The starting design is a nanobody that lays its CDR3 loop along a strand of an Arm DNA-binding domain-containing protein from Pseudomonas, while CDR1 and several framework residues meet a nearby helix and loops. All structures and binding changes here are computed predictions, not observations.

Target sequence: MGTRMPLTALQVKNAAPRERDYGLADGGGLFLWIRAAGGKSWRFRFRLDAKQSHISLGTVDKVTLAQARGGCARFRRRLLRSYYQ

Starting nanobody: QVKLEESGGGSVQTGGSLRLTCAASGRTFRIYGMGWFRQAPGKEREFVSGISWRSGSTGYADSVKGRFTISRDNAKNTVDLQMNSLKPEDTAIYYCAALAADPDDPDGIVSLYWGQGTQVTVSS

Backbone model:
């Protein structure tokens, strides 16, 4: 299981700002992004043709971990279906 | 990373059938979905069909609904496309695609991977 374990709700709540912005991976492209200034948001990160991109899924105070996982799954399906449309 | 190998392409007459298979291999890859795209000469690659890996939910392009069926075998990491009632406009190179997490990426970013393609030719 090494370095890639799913986040728990407690880990999301307790993630604290550091000197620099940082991310915690949940898997499936979902990241919790923690800004040095203190905000926390969800990002879906993906790579197409060696280019990394991301989509903001909202802030932690408006979007729960479960909701973020659902959004990530929907974007993964869209990515596979719609990439060339 | 993940390696995709297509098989089952070939030539068939209008009204015929073909079955394509794509096998995914690669250490510790987590597959989230697989699908098929096709590209006819001079055209953009287009979505044909896809399947979500865990749920098995399927999607089809309107042009193939009712004629093509996608299925998966999670144990073998394969996806199949059964193509029935083939028409000349189905002639294309068919590419397998997989949405997967790269085990060498510590961030767990999902990536879209492609096979090399297999030719399908439908003659009248």
């Amino acid at each position: 299981m090494g370095t890639r374990m799913p986040l728990t709700a407690l880990q999301v709540k307790n993630a604290a700002p550091r000197e620099r912005d940082y991310g915690l991976a949940d898997g499936g492209g979902l990241f919790l992004w923690i800004r040095a200034a203190g905000g926390k948001s969800w990002r879906f990160r993906f790579r197409l043709d060696a280019k990394q991109s991301h989509i903001s899924l909202g802030t932690v105070d408006k979007v729960t971990l479960a909701q973020a996982r659902g959004g990530c799954a929907r974007f993964r399906r869209r990515l596979l279906r719609s990439y060339y449309q | 990373q993940v390696k995709l190998e297509e098989s089952g392409g070939g030539s068939v007459q209008t009204g015929g059938s073909l079955r394509l298979t794509c096998a995914a291999s690669g250490r510790t890859f987590r597959i989230y979905g697989m699908g098929w795209f096709r590209q006819a000469p001079g055209k953009e690659r287009e979505f044909v069909s896809g399947i979500s890996w865990r749920s098995g939910s399927t999607g089809y392009a309107d042009s193939v609904k009712g004629r093509f069926t996608i299925s998966r075998d999670n144990a073998k990491n394969t996806v199949d496309l059964q193509m029935n009632s083939l028409k000349p406009e189905d002639t294309a190179i068919y590419y397998c695609a997989a949405l997967a997490a790269d085990p060498d990426d510590p961030d767990g970013i999902v990536s879209l991977y492609w096979g090399q393609g297999t030719q399908v030719t439908v003659s009248s």

Numbering runs sequentially along each chain, not by an antibody scheme. The binder's V110 and L112 form backbone hydrogen bonds with target R47, and its D105 and D107 form salt bridges with target R47 and R45. Framework aromatics F37, F47 and W114 cover the target's L80, R81, Y83 and Y84. This is the first working design.

What happens with L112W, which enlarges a CDR3 leucine? The variant ranks far worse. L112 bonds to the backbone of target R47 and fits its side chain against target L48 and Y83. With tryptophan, the binder cannot be placed reliably, perhaps because the double ring is too large for that space.

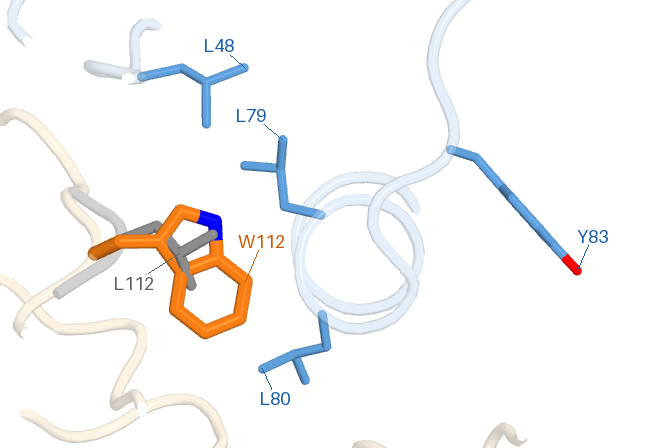
L112W among target L48, L79, L80 and Y83, with the old side chain gray, the new one orange and target residues blue. In every panel, a dashed line is a polar contact in that particular model; the description keeps to bonds found in a majority of the models.

How does I109D, an acid in place of a CDR3 isoleucine, fare? It brings a large predicted loss. I109 lies across target R45, F46, R47 and Q52, and the variant has no dependable modelled arrangement. Although arginines are close by, this site seems to need a hydrophobic side chain, which can rest on their nonpolar stems.

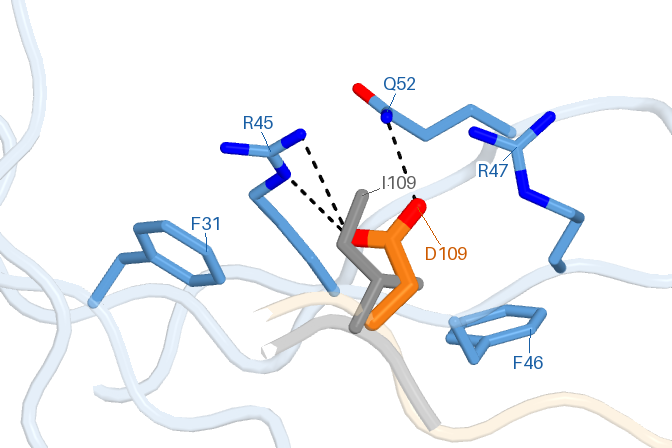
I109D beside target F31, R45, F46, R47 and Q52.

What does trimming a CDR1 tyrosine with Y32A do? Predicted binding is greatly reduced. Y32 rests against target G28 and R76 and hydrogen bonds to the G28 backbone. Alanine has neither ring nor hydroxyl, which may be why the modelled complex becomes uncertain.

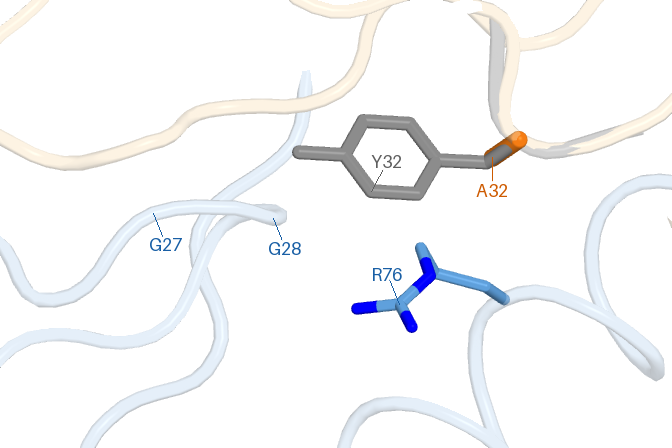
Y32A laid onto the earlier design's pose, with target G27, G28 and R76.

What follows from D105H, which removes a negative charge from CDR3? This variant ranks better and becomes the working design. The salt bridge to target R47 gives way to a hydrogen bond. Elsewhere, binder R45, I109 and L112 lose their packing with target Y84, R47 and Y83, respectively, so the contacts do not explain the gain.

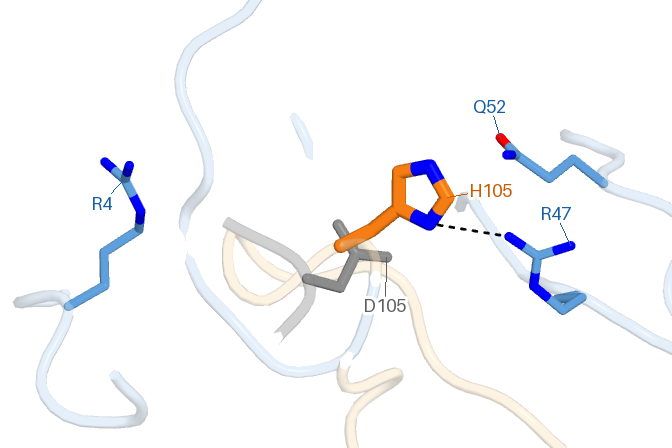
D105H near target R4, R47 and Q52.

How does the CDR3 loop respond to G108F? The substitution is predicted to weaken binding sharply. G108 makes a backbone hydrogen bond with target G29, and with phenylalanine no trustworthy placement emerges. Glycine lets backbones approach closely, and a ring probably obstructs that approach.

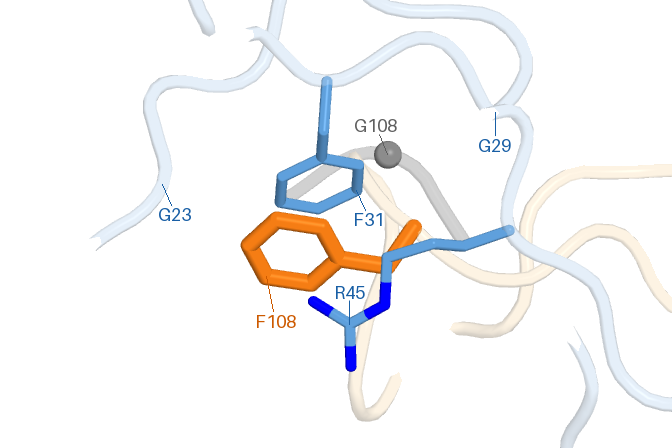
G108F laid onto the earlier design's pose, with target G23, G29, F31 and R45.

And S111W, further along the same loop? It is expected to be a much weaker binder. S111 only grazes target R47, but it sits between the binder residues that pair with that arginine's backbone. Tryptophan may disturb the pairing, though the variant's structure is too uncertain to tell.

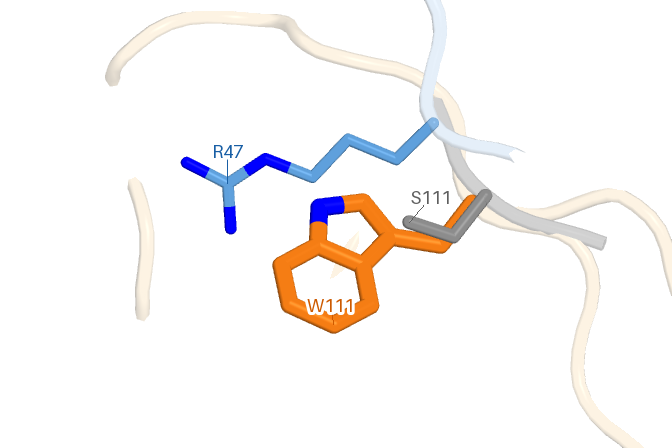
S111W next to target R47.

What comes of G33Y, an aromatic ring at a CDR1 glycine? It ranks worse. G33 makes only faint contact with target L80, whereas tyrosine leans on both R77 and L80 of the helix. Binder R45 regains target Y84, but binder F47 loses target L80. The new ring may gain its contacts at the expense of the framework's fit.

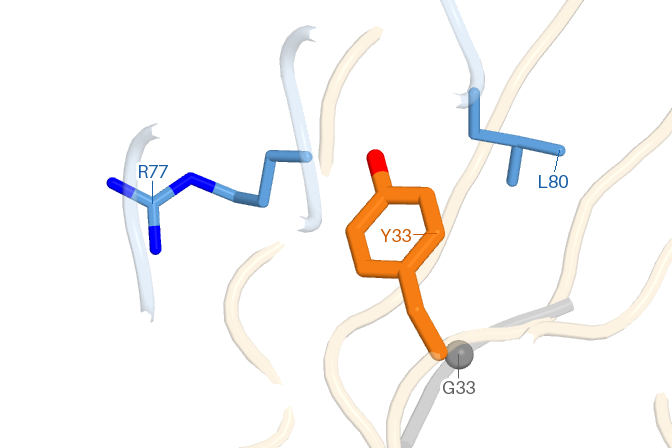
G33Y with target R77 and L80.

What if the neighbouring tyrosine becomes a branched hydrophobic residue, as in Y32I? The predicted loss is large. Isoleucine cannot reproduce the tyrosine's hydrogen bond to target G28 or offer a flat face to target R76, and the binder's position becomes unclear. Hydrophobicity alone appears insufficient here.

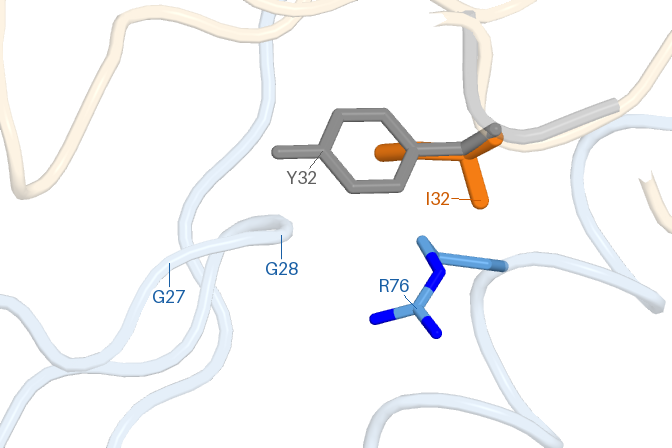
Y32I laid onto the earlier design's pose, with target G27, G28 and R76.

Where does G108D, a small acid in CDR3, leave the design? Predicted binding is reduced. The backbone hydrogen bond to target G29 disappears, and aspartate merely brushes target A25, G29 and R45. Binder V110 trades target F46 for R76, while L112 and W114 gain contact with target Y83. Together with G108F, this suggests that the loop sits best with no side chain here.

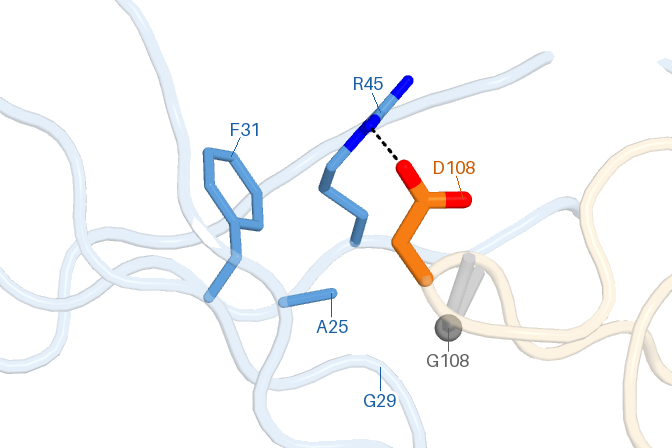
G108D beside target A25, G29, F31 and R45.

What about an acid in CDR1, with G33E? It gives a predicted gain and joins D105H in the working design. Where glycine hardly reached the helix, glutamate stretches along target R76, R77 and L80 and forms a salt bridge with R81. Binder S52 and the backbone of S57 also gain hydrogen bonds to that arginine. Binder F47 loses target L80, just as with G33Y, so the polar network around R81 is a plausible reason for the different outcome.

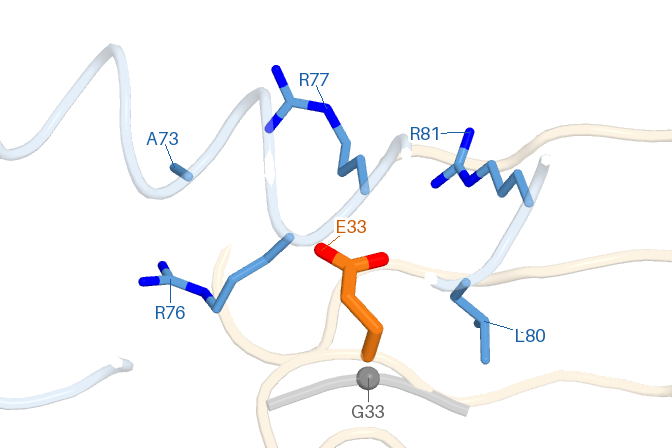
G33E among target A73, R76, R77, L80 and R81.

What is the effect of A101V, a modest enlargement in CDR3? Predicted binding is essentially unchanged, and alanine stays. A101 has no lasting contact with the target, and valine just skims target G28. Binder D107 gains a salt bridge with target R47, and V110 a backbone bond with target R45, without any evident benefit.

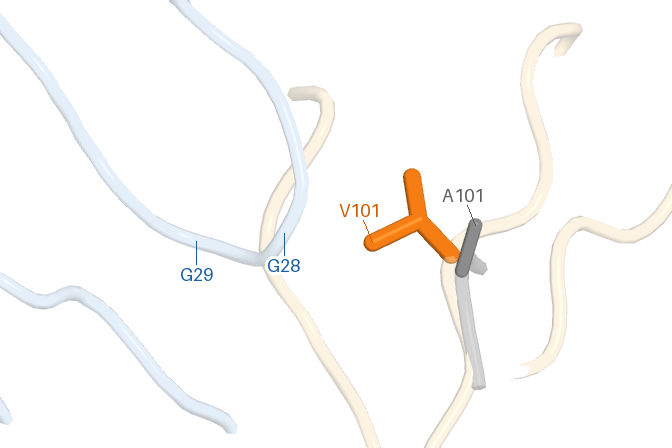
A101V near target G28 and G29.

How does T58V, which swaps a CDR2 hydroxyl for a methyl, compare? It ranks about the same and is not kept. Threonine and valine both sit at the fringe of target R81, so there seems little to gain or lose.

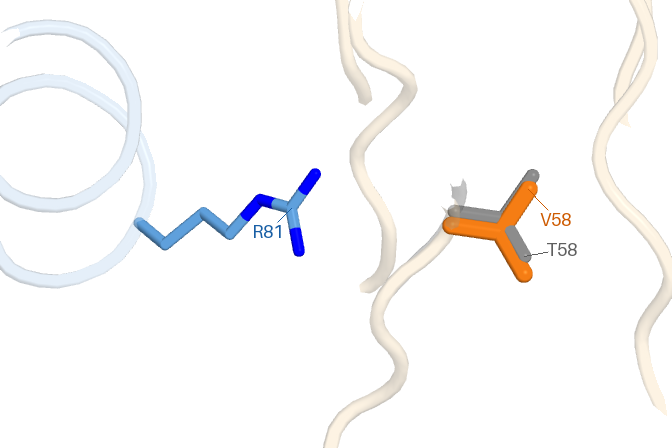
T58V beside target R81.

What does S57E, a new charge in CDR2, bring? There is no clear predicted gain or loss, so serine remains. The backbone hydrogen bond to target R81 persists, and glutamate adds a salt bridge with target R77. That attraction may only repay the cost of drawing the charged groups away from water.

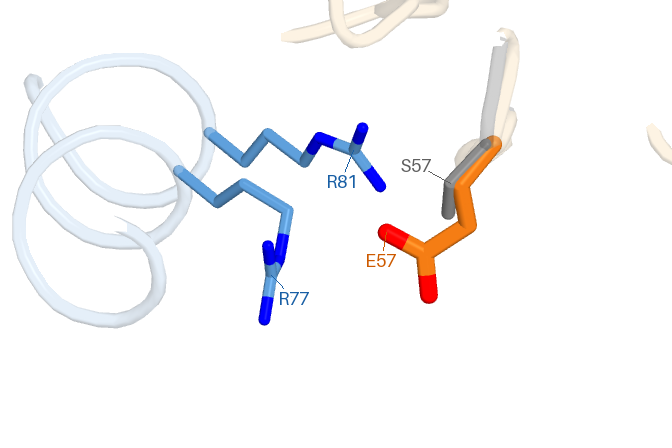
S57E with target R77 and R81.

What happens when a CDR3 proline becomes an acid in P103D? The substitution is predicted to strengthen binding and is carried forward with D105H + G33E. Proline has no consistent partner, whereas aspartate lies against target R4, in a loop near the N-terminus, and forms a salt bridge with it. Binder D107 also pairs with target R47. Since that pairing appeared with A101V to no effect, reaching R4 is the likelier explanation.

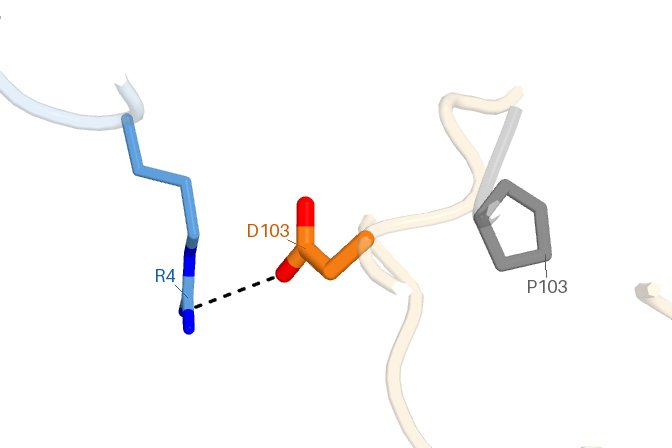
P103D next to target R4.

How does a polar amide in CDR1, Y32Q, measure up? The variant is expected to be a weaker binder. Glutamine still touches target G28 and R76 but lacks the hydrogen bond to the G28 backbone. Binder L99 gains target L80, while V110 loses target G29. Glutamine seems to fill only part of the tyrosine's role.

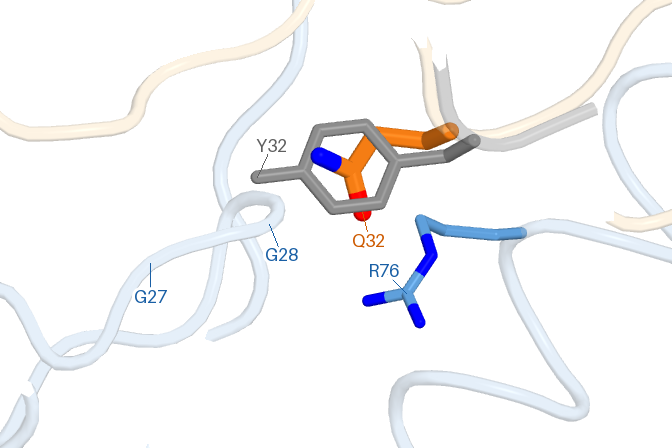
Y32Q with target G27, G28 and R76.

What does E33D, shortening the CDR1 acid by one carbon, change? It ranks far worse. Aspartate forms a salt bridge with target R76 instead of R81 and gives up glutamate's packing along the helix. Binder S52 and S57 lose their bonds to target R81, and F37 loses target Y83. Reach, as well as charge, appears to matter.

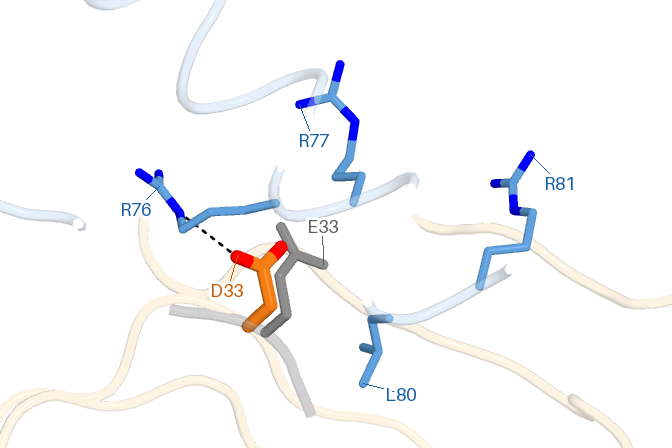
E33D among target R76, R77, L80 and R81.

And M34F, at the next CDR1 position? Predicted binding stays about level, and methionine is retained. Either residue makes only glancing contact with target L80, which suggests that this side chain contributes little to the interface.

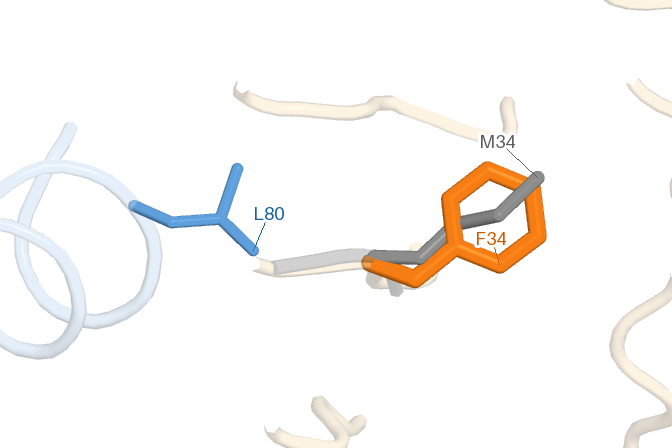
M34F near target L80.

What results from Y32R, a positive charge in CDR1? It produces a large predicted loss. Arginine still lies against target R76, but brings like charges together and drops the tyrosine's contacts with target G28. Binder D102 replaces D107 as a partner of target R47, V110 loses target G29, and L112 loses its backbone bond to R47. Repulsion in CDR1 may thus unsettle CDR3 too.

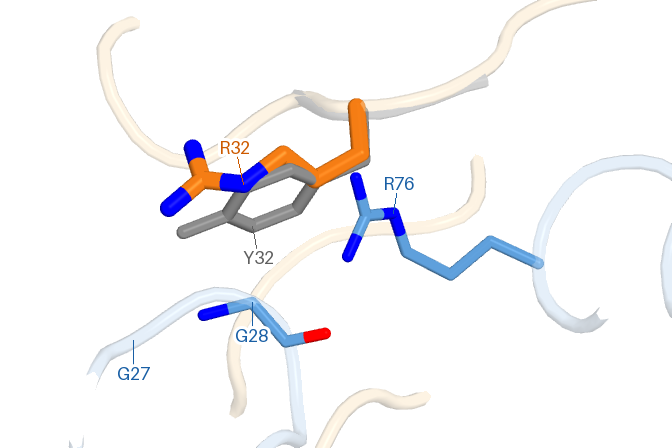
Y32R beside target G27, G28 and R76.

How does G35R, a long basic side chain at another CDR1 glycine, turn out? Predicted binding is much reduced. Glycine scarcely meets target L80, while arginine presses against it and hydrogen bonds to the backbone of target R77. Binder H105 and L112 gain contacts too, but E33 loses target L80 and its salt bridge to R81, and F37 loses target Y83. As with E33D, breaking the link to R81 may outweigh what is added.

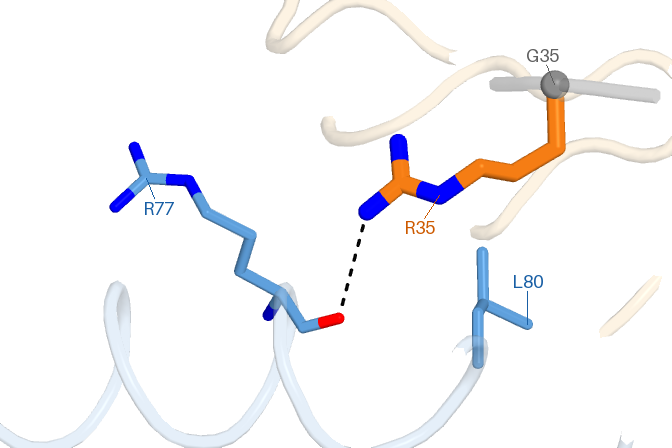
G35R with target R77 and L80.

The best design overall is G33E + P103D + D105H, which ranks far better than the start and has a confidently predicted interface.

Final nanobody: QVKLEESGGGSVQTGGSLRLTCAASGRTFRIYEMGWFRQAPGKEREFVSGISWRSGSTGYADSVKGRFTISRDNAKNTVDLQMNSLKPEDTAIYYCAALAADDDHPDGIVSLYWGQGTQVTVSS

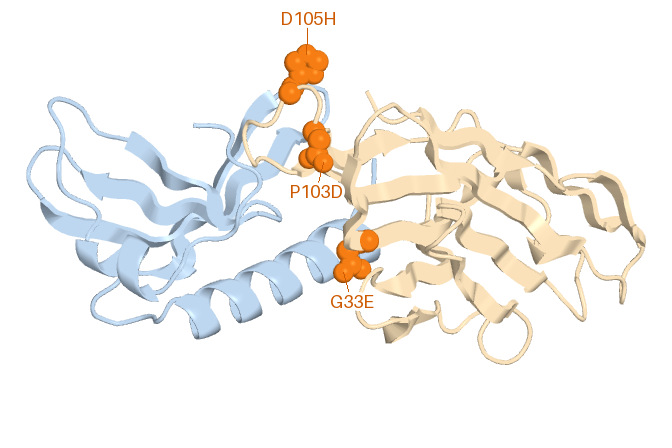
The whole final complex, with the target pale blue, the binder pale orange and the side chains that differ from the start as orange spheres.

The predictions favor a binder that holds both the target's strand and its helix. On the strand side, that means glycine at binder position 108 against target G29, a hydrophobic I109 across target R45 to R47, and V110 and L112 pairing with the R47 backbone around a small S111. On the helix side, Y32 supplies a ring and a hydrogen bond between target R76 and G28, and E33 has the length and charge to reach target R81, supported by binder S52 and S57. The binder's L99, F37, F47 and W114 add nonpolar cover from target R76 to Y83.

At the edge, the predictions favor an acid at binder position 103 facing target R4, and histidine over aspartate at 105, although H105 is not among the final design's main contacts. The substitutions tried at 34, 57, 58 and 101 make little predicted difference. The predictions disfavor bulk at 35, 108 and 111, tryptophan at 112, replacing Y32, and tyrosine or a shorter acid at 33. Rich in arginine as this target is, acids are favored only where they reach a partner without sacrificing hydrophobic fit or backbone bonds, which argues against aspartate at 108 or 109.